Q: Which surface of the target does this binder cover? The target is a cytoplasmic protein from Bacillus, and the binder is a 70-residue minibinder.
Target sequence: MGKFKKDQKVVALTFEGLTPCTIVRVGWIFITVQVEETKHLYSITKGKIVPLEEDKHYLLEECINEEGNFEIGDVFGIIDSSNLESVKKEFANNGEFEKKDGQYYTRLKTGSELLKQYFN
Starting binder: PEEELKEELEILLKTPSPDPIELLRKSAIAFIKNGLAKEFVEIDEKYRLKDPEEQKEKERIIEEAKKYVN

Modelled complex:
């Protein structure tokens, strides 16, 4: 079962919100992650972790913080290959849209794009 | 698995967690299933949680685990 591994890049729910993290330890009971930006460590369950895989497509929410940088607001799901063209067609017809309060954007991004954007 | 579980519990008690009680309950189950209830109690008693309500719940978890010692 190739679930989670040390050094794997993920998006994880911590006290700092839903944020880019790197797995530093996979335990018997929980996973320890390090927030990419702050380097703070957290112990969390697998249910709070979304793995970032280069070839997967992610439907997510981003927002612009006070510094003008994008942050992840939510991850709505991983788009299965059977549904990908339908979702892309909706995006092409509707474009990006504000979802709430003007600074939130719904995005369709690959894991490769997310890895480049949020990890060094 | 005894040393790995003990190390993992030590990490839990030293690292912030959004819900440490959920993880402590899971830890208690794993320790009890492996015949390590005594070790679970001994390790947990070395540390206190900062939030008083969480500490009270941790103490309840410890008391339940004591029923499985020996």
């Amino acid at each position: 079962m190739g679930k989670f591994k040390k050094d794997q890049k993920v998006v994880a729910l911590t006290f700092e919100g839903l944020t880019p993290c790197t797995i530093v330890r996979v335990g018997w009971i929980f996973i320890t992650v390090q927030v990419e930006e702050t380097k703070h460590l957290y112990s969390i369950t697998k249910g709070k972790i979304v793995p970032l895989e280069e070839d997967k497509h992610y439907l997510l929410e981003e927002c612009i913080n006070e510094e003008g940088n994008f942050e992840i607001g939510d991850v709505f799901g991983i788009i299965d290959s059977s549904n990908l063209e339908s979702v892309k067609k909706e995006f092409a017809n509707n474009g990006e849209f504000e979802k709430k309060d003007g600074q939130y954007y719904t995005r369709l991004k690959t894991g490769s794009e997310l890895l480049k954007q949020y990890f060094n | 698995p005894e040393e790995e579980l003990k190390e993992e519990l030590e990490i839990l008690l030293k690292t912030p967690s959004p819900d440490p009680i959920e993880l402590l309950r899971k830890s208690a189950i794993a320790f009890i299933k492996n015949g390590l209830a005594k070790e679970f109690v001994e390790i947990d008693e070395k540390y206190r949680l900062k939030d008083p309500e969480e500490q009270k719940e941790k103490e309840r978890i410890i008391e339940e685990a004591k029923k499985y010692v020996n």

A: It covers a patch of strands and loops. At one end, target W28, I29 and F30 offer a greasy, partly aromatic surface, with the positive charge of target R25 beside it. At the other end lie target F15, L41, Y42, S43 and I44. The binder's helix 1 lies over the first region, the loop after it (T15 to P18) reaches the second, and helix 2 adds contacts to I29, F30 and S43.

Q: How far can the answers be trusted?

A: They are predictions. The structures are modelled, and whether a swap strengthens, weakens or preserves binding is also judged by computation, with nothing measured. Each variant is compared with the working design, which changes only when a variant is predicted to be better.

Q: Take E8K and L23P together, one in the middle of helix 1 and one in helix 2. What does the pair do to the binder's predicted affinity for the target?

A: It lowers it by a large margin, so the starting binder remains the working design. Binder E8 lies against target G27, W28, I29 and F30, and its side chain H-bonds to the backbone of the last three. L23 packs against target F30 and S43. The variant's complex is not predicted confidently, so its new contacts can't be read. Reversing the charge at E8 is a plausible cause, but so is a proline within a helix, and the pair doesn't separate them.

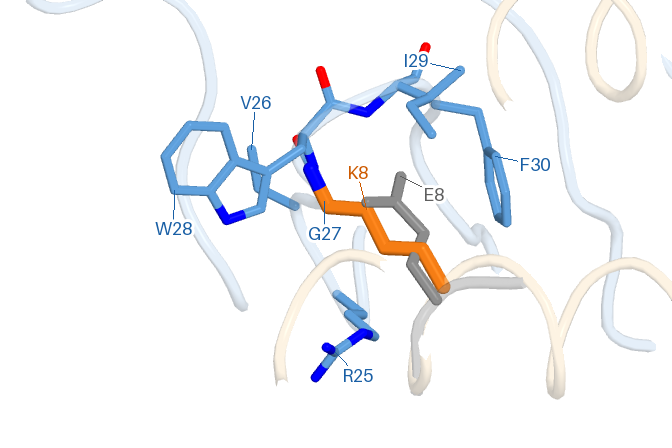
E8K modelled on the earlier pose, with the old side chain in gray, the new one in orange and target R25, V26, G27, W28, I29 and F30 in blue. Throughout, dashed lines are the polar contacts of just the one model drawn; only those that persist from model to model count as bonds in the text.

Q: Next is S17W, in the loop between helices 1 and 2. Is this variant predicted to bind worse than the working design?

A: Yes, worse, and S17 stays. Binder S17 is a small residue that touches target S43 and H-bonds to its backbone. Where tryptophan would settle is uncertain in the model. Its bulk is probably hard to fit in a spot that holds a serine.

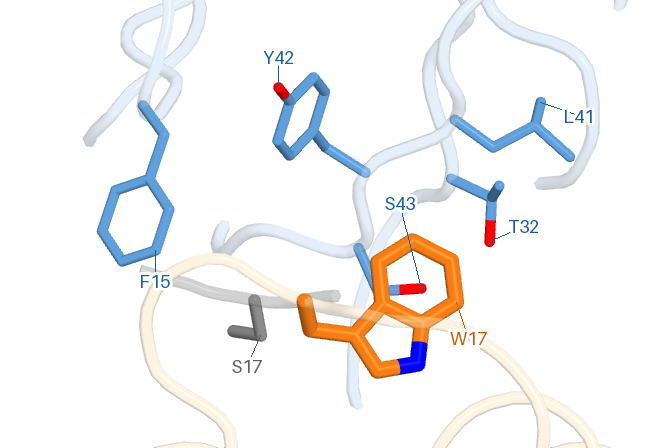
S17W in close-up, with target F15, T32, L41, Y42 and S43.

Q: Now E4S, near the start of helix 1, with A30K in helix 2. After these swaps, does predicted binding to the target go down?

A: It goes down, and neither swap is kept. Binder E4 packs on target W28 and H-bonds to it, while A30 rests against target I29. No reliable contacts are available for S4 or K30. Serine is shorter than glutamate and lysine brings charge to a greasy neighbor, so either could contribute; the result belongs to the pair.

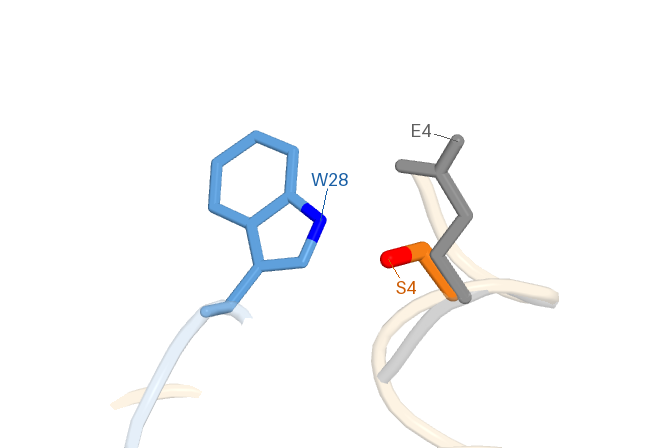
E4S placed on the earlier design's pose, beside target W28.

Q: What does L5E, also in helix 1, do to the binder's predicted affinity?

A: It lowers it, so L5 stays in the working design. Leucine here packs on target W28 and I29. The contacts of E5 can't be read with confidence, but a negative charge is likely a poor match for that greasy pair.

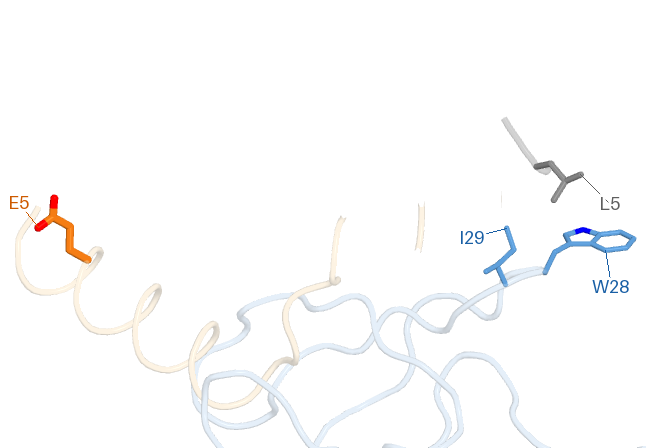
L5E shown on the earlier pose, facing target W28 and I29.

Q: The same position can take an aromatic ring instead: L5Y, combined with E7Y two residues along helix 1. Is that variant predicted to be worse than the working design?

A: It is worse, and both original residues remain. L5 covers target W28 and I29, and E7 packs on target R25 and forms a salt bridge with it. The modelled pose is too uncertain to show what the tyrosines do. Y7 has no negative charge to pair with R25, which may matter, though L5Y could equally be at fault.

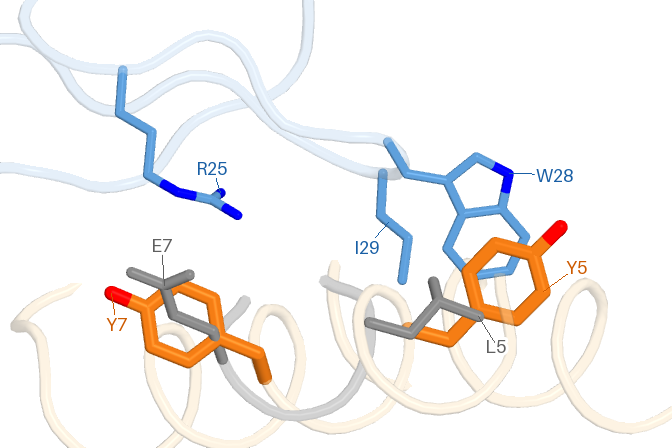
L5Y and E7Y in close-up, with target R25, W28 and I29.

Q: Back to the loop, with S17D. Aspartate is much smaller than tryptophan. Does predicted binding go down after this swap?

A: Yes, and by a lot; the working design keeps S17. The serine's contact with target S43 and its H-bond to the S43 backbone are the known starting point, while D17 has no dependable pose. Since aspartate is fairly small, its added negative charge is the likelier problem.

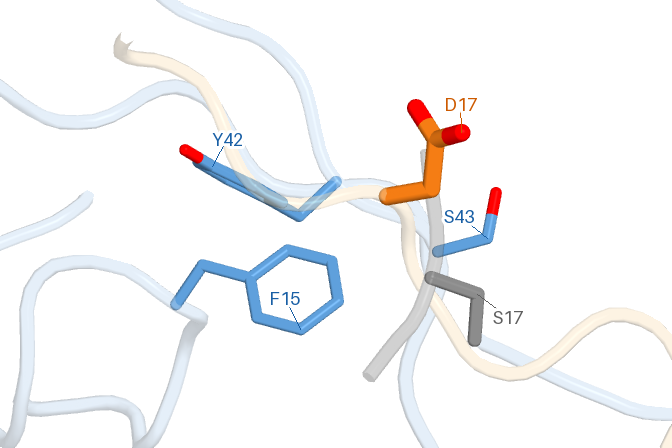
S17D laid onto the earlier pose, near target F15, Y42 and S43.

Q: Three swaps come together here: L12Y near the end of helix 1, P16I in the loop and E22Q in helix 2. What do they do to predicted affinity?

A: They lower it, and none is carried forward. Binder L12 packs on target F30. P16 packs on target F15 and Y42, with a backbone-to-backbone H-bond to S43. E22 only grazes target T45 and K48. The new contacts aren't predicted clearly enough to say which of these was disturbed, so no single swap can be blamed.

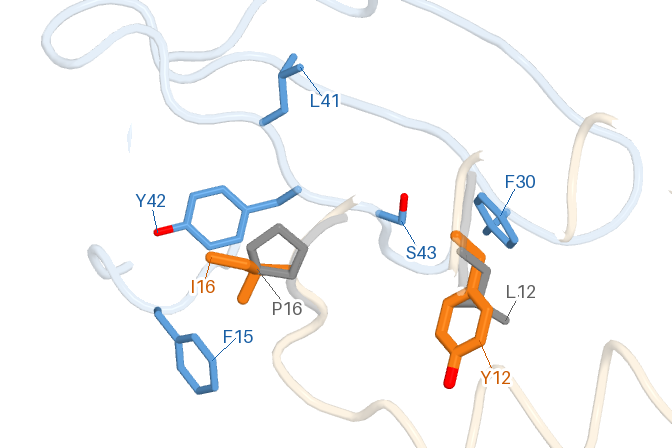
P16I and L12Y in close-up, with target F15, F30, L41, Y42 and S43.

Q: S27L is in helix 2, one turn along from L23. Is this variant predicted to bind worse than the working design?

A: No, it is better, and L27 joins the working design. Binder S27 scarcely reaches target I29, whereas L27 packs against it. A larger, nonpolar side chain probably covers that greasy residue better than a small polar one.

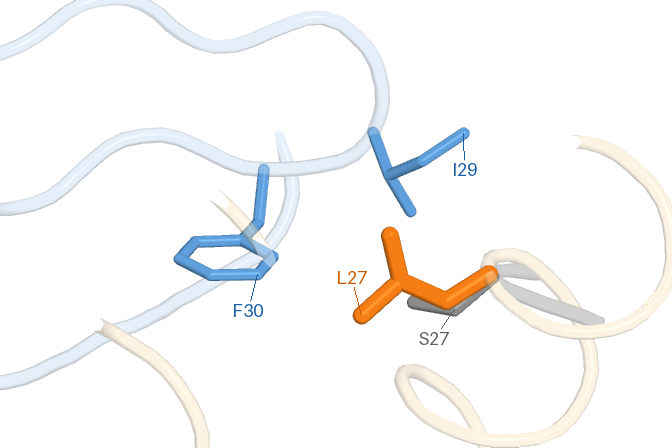
S27L in close-up, with target I29 and F30.

Q: Next door is K26L. With leucine already at position 27, does predicted binding go down after this swap?

A: It stays level, so the working design keeps K26. Both lysine and leucine pack on target I29, which may be why little changes. Elsewhere, binder E4 packs on target W28, and E22 packs on T45 and gains a salt bridge with K48, but S17 loses its packing on S43. These shifts bring no predicted net gain.

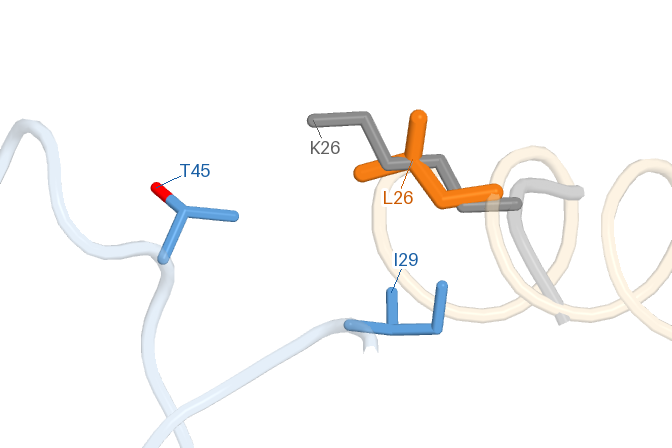
K26L in close-up, with target I29 and T45.

Q: What about E8V and I11M in helix 1, together with A30F in helix 2? What do they do to the binder's predicted affinity?

A: They lower it sharply, and all three are dropped. Binder E8 packs on target G27, W28, I29 and F30 and H-bonds to the backbone of the last three; I11 packs on R25 and F30; A30 lightly touches I29. The variant gives no trustworthy contacts. Valine cannot form E8's side-chain H-bonds, a plausible part of the loss, but the other two swaps may contribute.

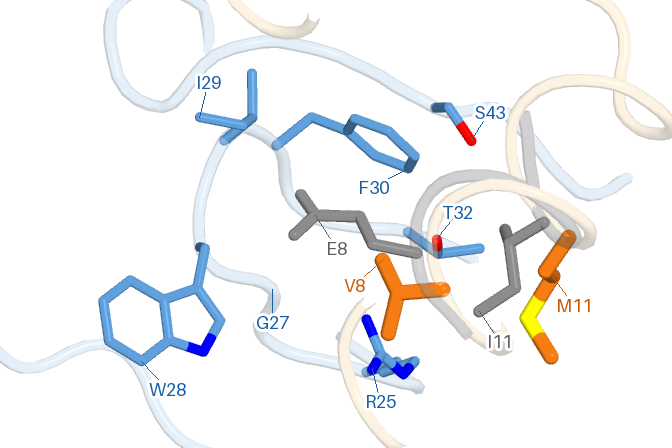
E8V and I11M on the earlier pose, with target R25, G27, W28, I29, F30, T32 and S43.

Q: E8R tests position 8 alone, with a long side chain that can still form H-bonds. Is it predicted to be worse than the working design?

A: Much worse, so E8 stays. With a single swap, the loss can be assigned to this position. Glutamate's packing across target G27 to F30 and its H-bonds to the backbone of W28, I29 and F30 are what is at stake, although R8's own contacts remain unclear. Arginine can form H-bonds, so its reversed charge is a likely reason.

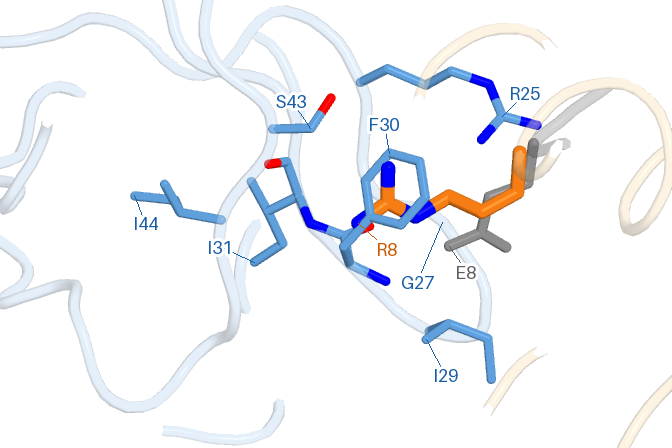
E8R shown on the earlier pose, with target R25, G27, I29, F30, I31, S43 and I44.

Q: I11T in helix 1 is combined with P16R and S17A in the loop. Does predicted binding to the target go down after these swaps?

A: It goes up instead, and all three enter the working design. Binder I11 packs on target R25 and F30, while T11 packs on T32. P16 packs on target F15 and Y42; R16 packs on H40 and Y42, H-bonds to H40, and has backbone-to-backbone H-bonds with L41 and S43. A17 gives up the serine's H-bond and only brushes F15 and S43. Nearby, T15 gains an H-bond to S43 but loses its packing on Y42. The longer, polar R16 may account for part of the gain, but the three swaps aren't separated.

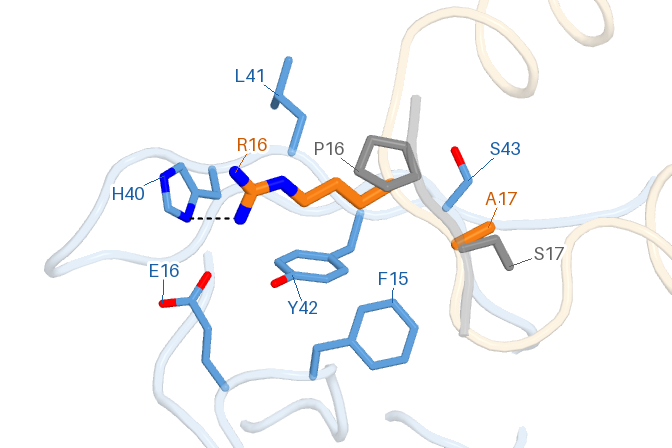
P16R and S17A in close-up, with target F15, E16, H40, L41, Y42 and S43.

Q: In helix 1, E7W replaces an acid with a large aromatic residue. What does it do to the binder's predicted affinity?

A: It lowers it greatly, and E7 remains. Both side chains pack on target R25, but only glutamate forms a salt bridge with it. In the variant, binder E4 takes up a salt bridge with R25 and packs on W28, losing its H-bonds to both residues, while T11 packs on F30. Losing the negative charge at position 7 is the likely cause, and E4's new salt bridge doesn't appear to compensate.

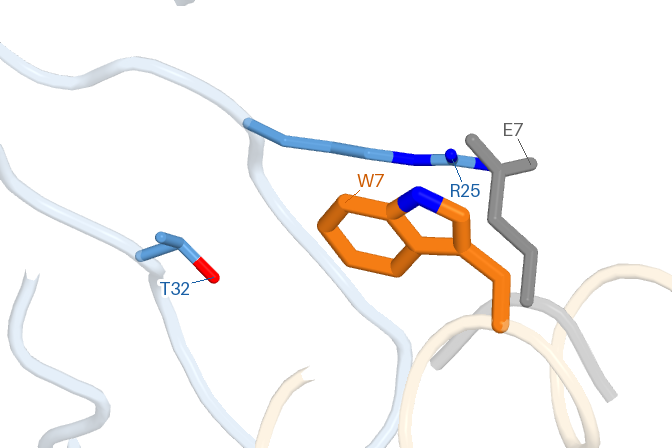
E7W in close-up, with target R25 and T32.

Q: P20I is at the start of helix 2. Is this variant predicted to bind worse than the working design?

A: No, the two are comparable, and P20 is kept. Neither proline nor isoleucine has a steady contact with the target, which fits the small effect. Around them, binder T11 packs on target R25 and D19 forms a salt bridge with K48, while L23 loses its packing on S43.

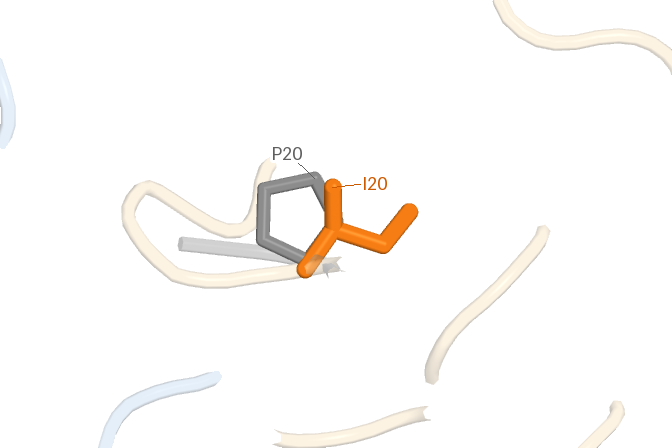
P20I in close-up, with no target residue near enough to be drawn.

Q: L23V trims a side chain in helix 2 but keeps it nonpolar. Does predicted binding go down?

A: It does, so the working design retains L23. Leucine packs on target F30 and S43; valine keeps F30 but not S43. Binder E4, T11 and T15 pick up packing on target W28, R25 and Y42, yet the prediction is still worse. Valine's smaller size probably leaves this part of the interface less well filled.

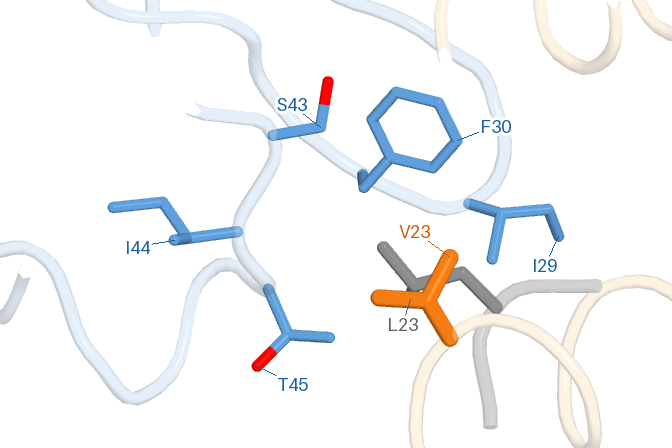
L23V in close-up, with target I29, F30, S43, I44 and T45.

Q: P18Q is at the end of the loop. What does this swap do to predicted affinity?

A: It lowers it by a wide margin, and P18 stays. Binder P18 packs on target F15 and I44. Q18 keeps F15, adds packing on T14 and K48, H-bonds to the F15 backbone and makes a backbone-to-backbone H-bond with S43, but loses I44. The contact list looks richer, so it doesn't explain so large a loss.

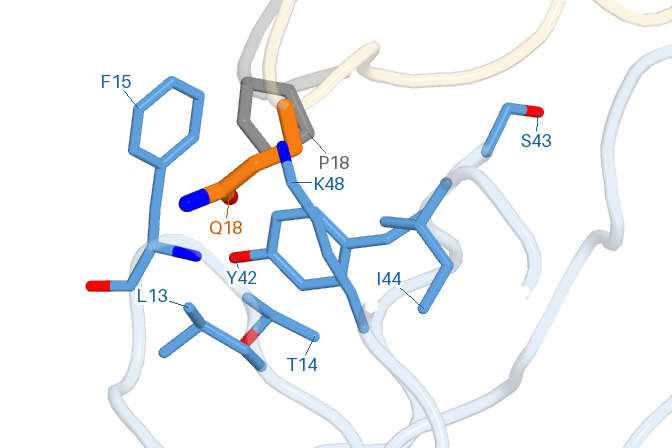
P18Q in close-up, with target L13, T14, F15, Y42, S43, I44 and K48.

Q: T11I restores the starting residue at position 11, and L12H comes with it, both in helix 1. Is the pair predicted to be worse than the working design?

A: Yes, far worse, and neither is adopted. Binder T11 packs on target T32, and L12 packs on F30. The new pose is too unsure to interpret. Histidine is more polar than leucine and may suit F30 less well, but the two swaps can't be told apart.

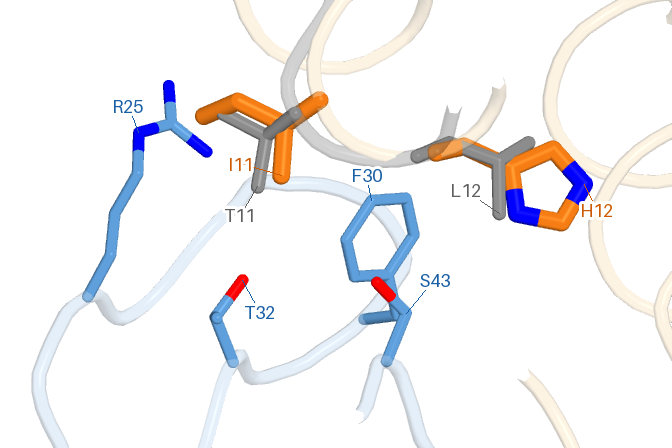
T11I and L12H in close-up, with target R25, F30, T32 and S43.

Q: R16N in the loop is paired with L27E in helix 2. After these swaps, does predicted binding go down?

A: Yes, steeply, so R16 and L27 both stay. Binder R16 packs on target H40 and Y42, H-bonds to H40, and has backbone-to-backbone H-bonds with L41 and S43. L27 packs on I29. No replacement contacts can be read reliably. Asparagine is shorter and uncharged, and glutamate puts charge beside I29; either change could hurt.

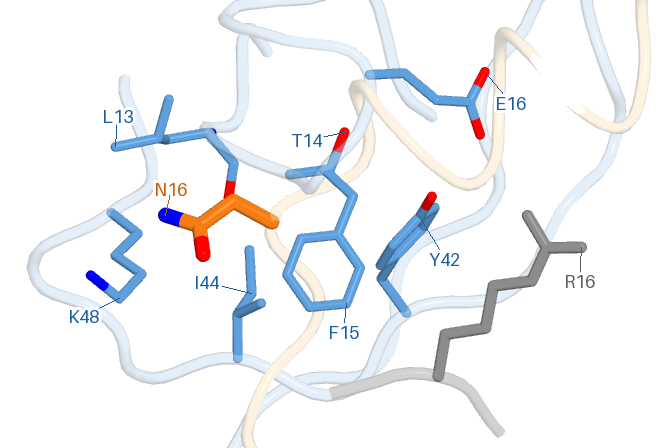
R16N laid onto the earlier pose, with target L13, T14, F15, E16, Y42, I44 and K48.

Q: L13F in helix 1 and R60K in helix 4 are both away from the target. What do they do to the binder's predicted affinity?

A: They raise it, and both are carried forward. Neither position has a steady target contact before or after the swap, so the interface doesn't explain the gain. Any effect would have to be indirect, and the pair doesn't show which swap matters.

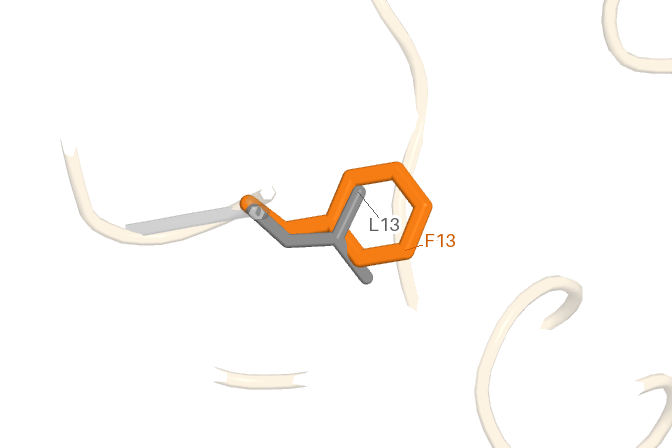
L13F in close-up, with no target residue near enough to be drawn.

Q: Which design is the overall best, then?

A: It is this last working design, predicted to bind far better than the starting binder. It carries I11T, L13F, P16R, S17A, S27L and R60K.
Final binder: PEEELKEELETLFKTRAPDPIELLRKLAIAFIKNGLAKEFVEIDEKYRLKDPEEQKEKEKIIEEAKKYVN

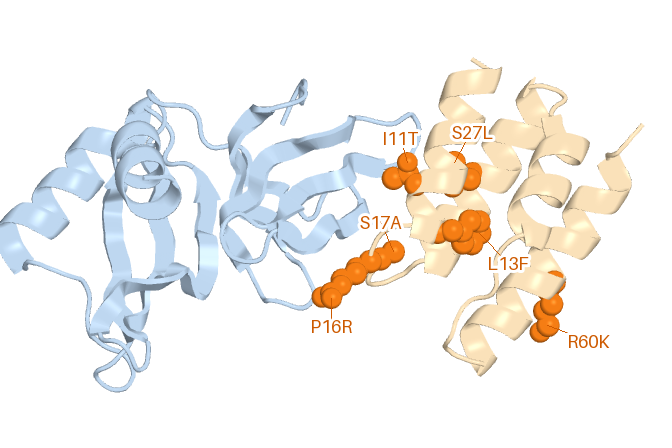
The whole final complex, with the target in pale blue, the binder in pale orange and the side chains that differ from the start as orange spheres.

Q: What does this target want from a binder?

A: The predictions favor acids at binder positions 7 and 8. E7 pairs with target R25, and E8 H-bonds to the backbone of W28, I29 and F30. E7W and E8R, each tested alone, are both much worse, so avoid losing the charge at 7 or reversing it at 8. E4 also contacts R25 and W28, but its only swap came with another.

Greasy side chains suit the neighboring surface. L5 faces target W28, and a charge there is predicted to hurt. L23 packs on F30 and S43, and even trimming it to valine costs affinity. L27 covers I29 and F30, and is favored over serine. L12 sits on F30 and looks worth keeping, though both of its replacements were tested in combinations. Position 26 is more tolerant: lysine and leucine come out level.

In the loop, the predictions favor keeping P18 against target F15 and I44, even though the contacts don't explain how badly glutamine does. Position 17 favors something small and uncharged: tryptophan and aspartate both do worse, while alanine appears in a better combination. R16 reaches H40 and Y42 and looks useful, but its share of the credit is unproven, as is T11's. More contacts alone don't guarantee a better prediction, and swaps away from the interface, like L13F with R60K, can still matter.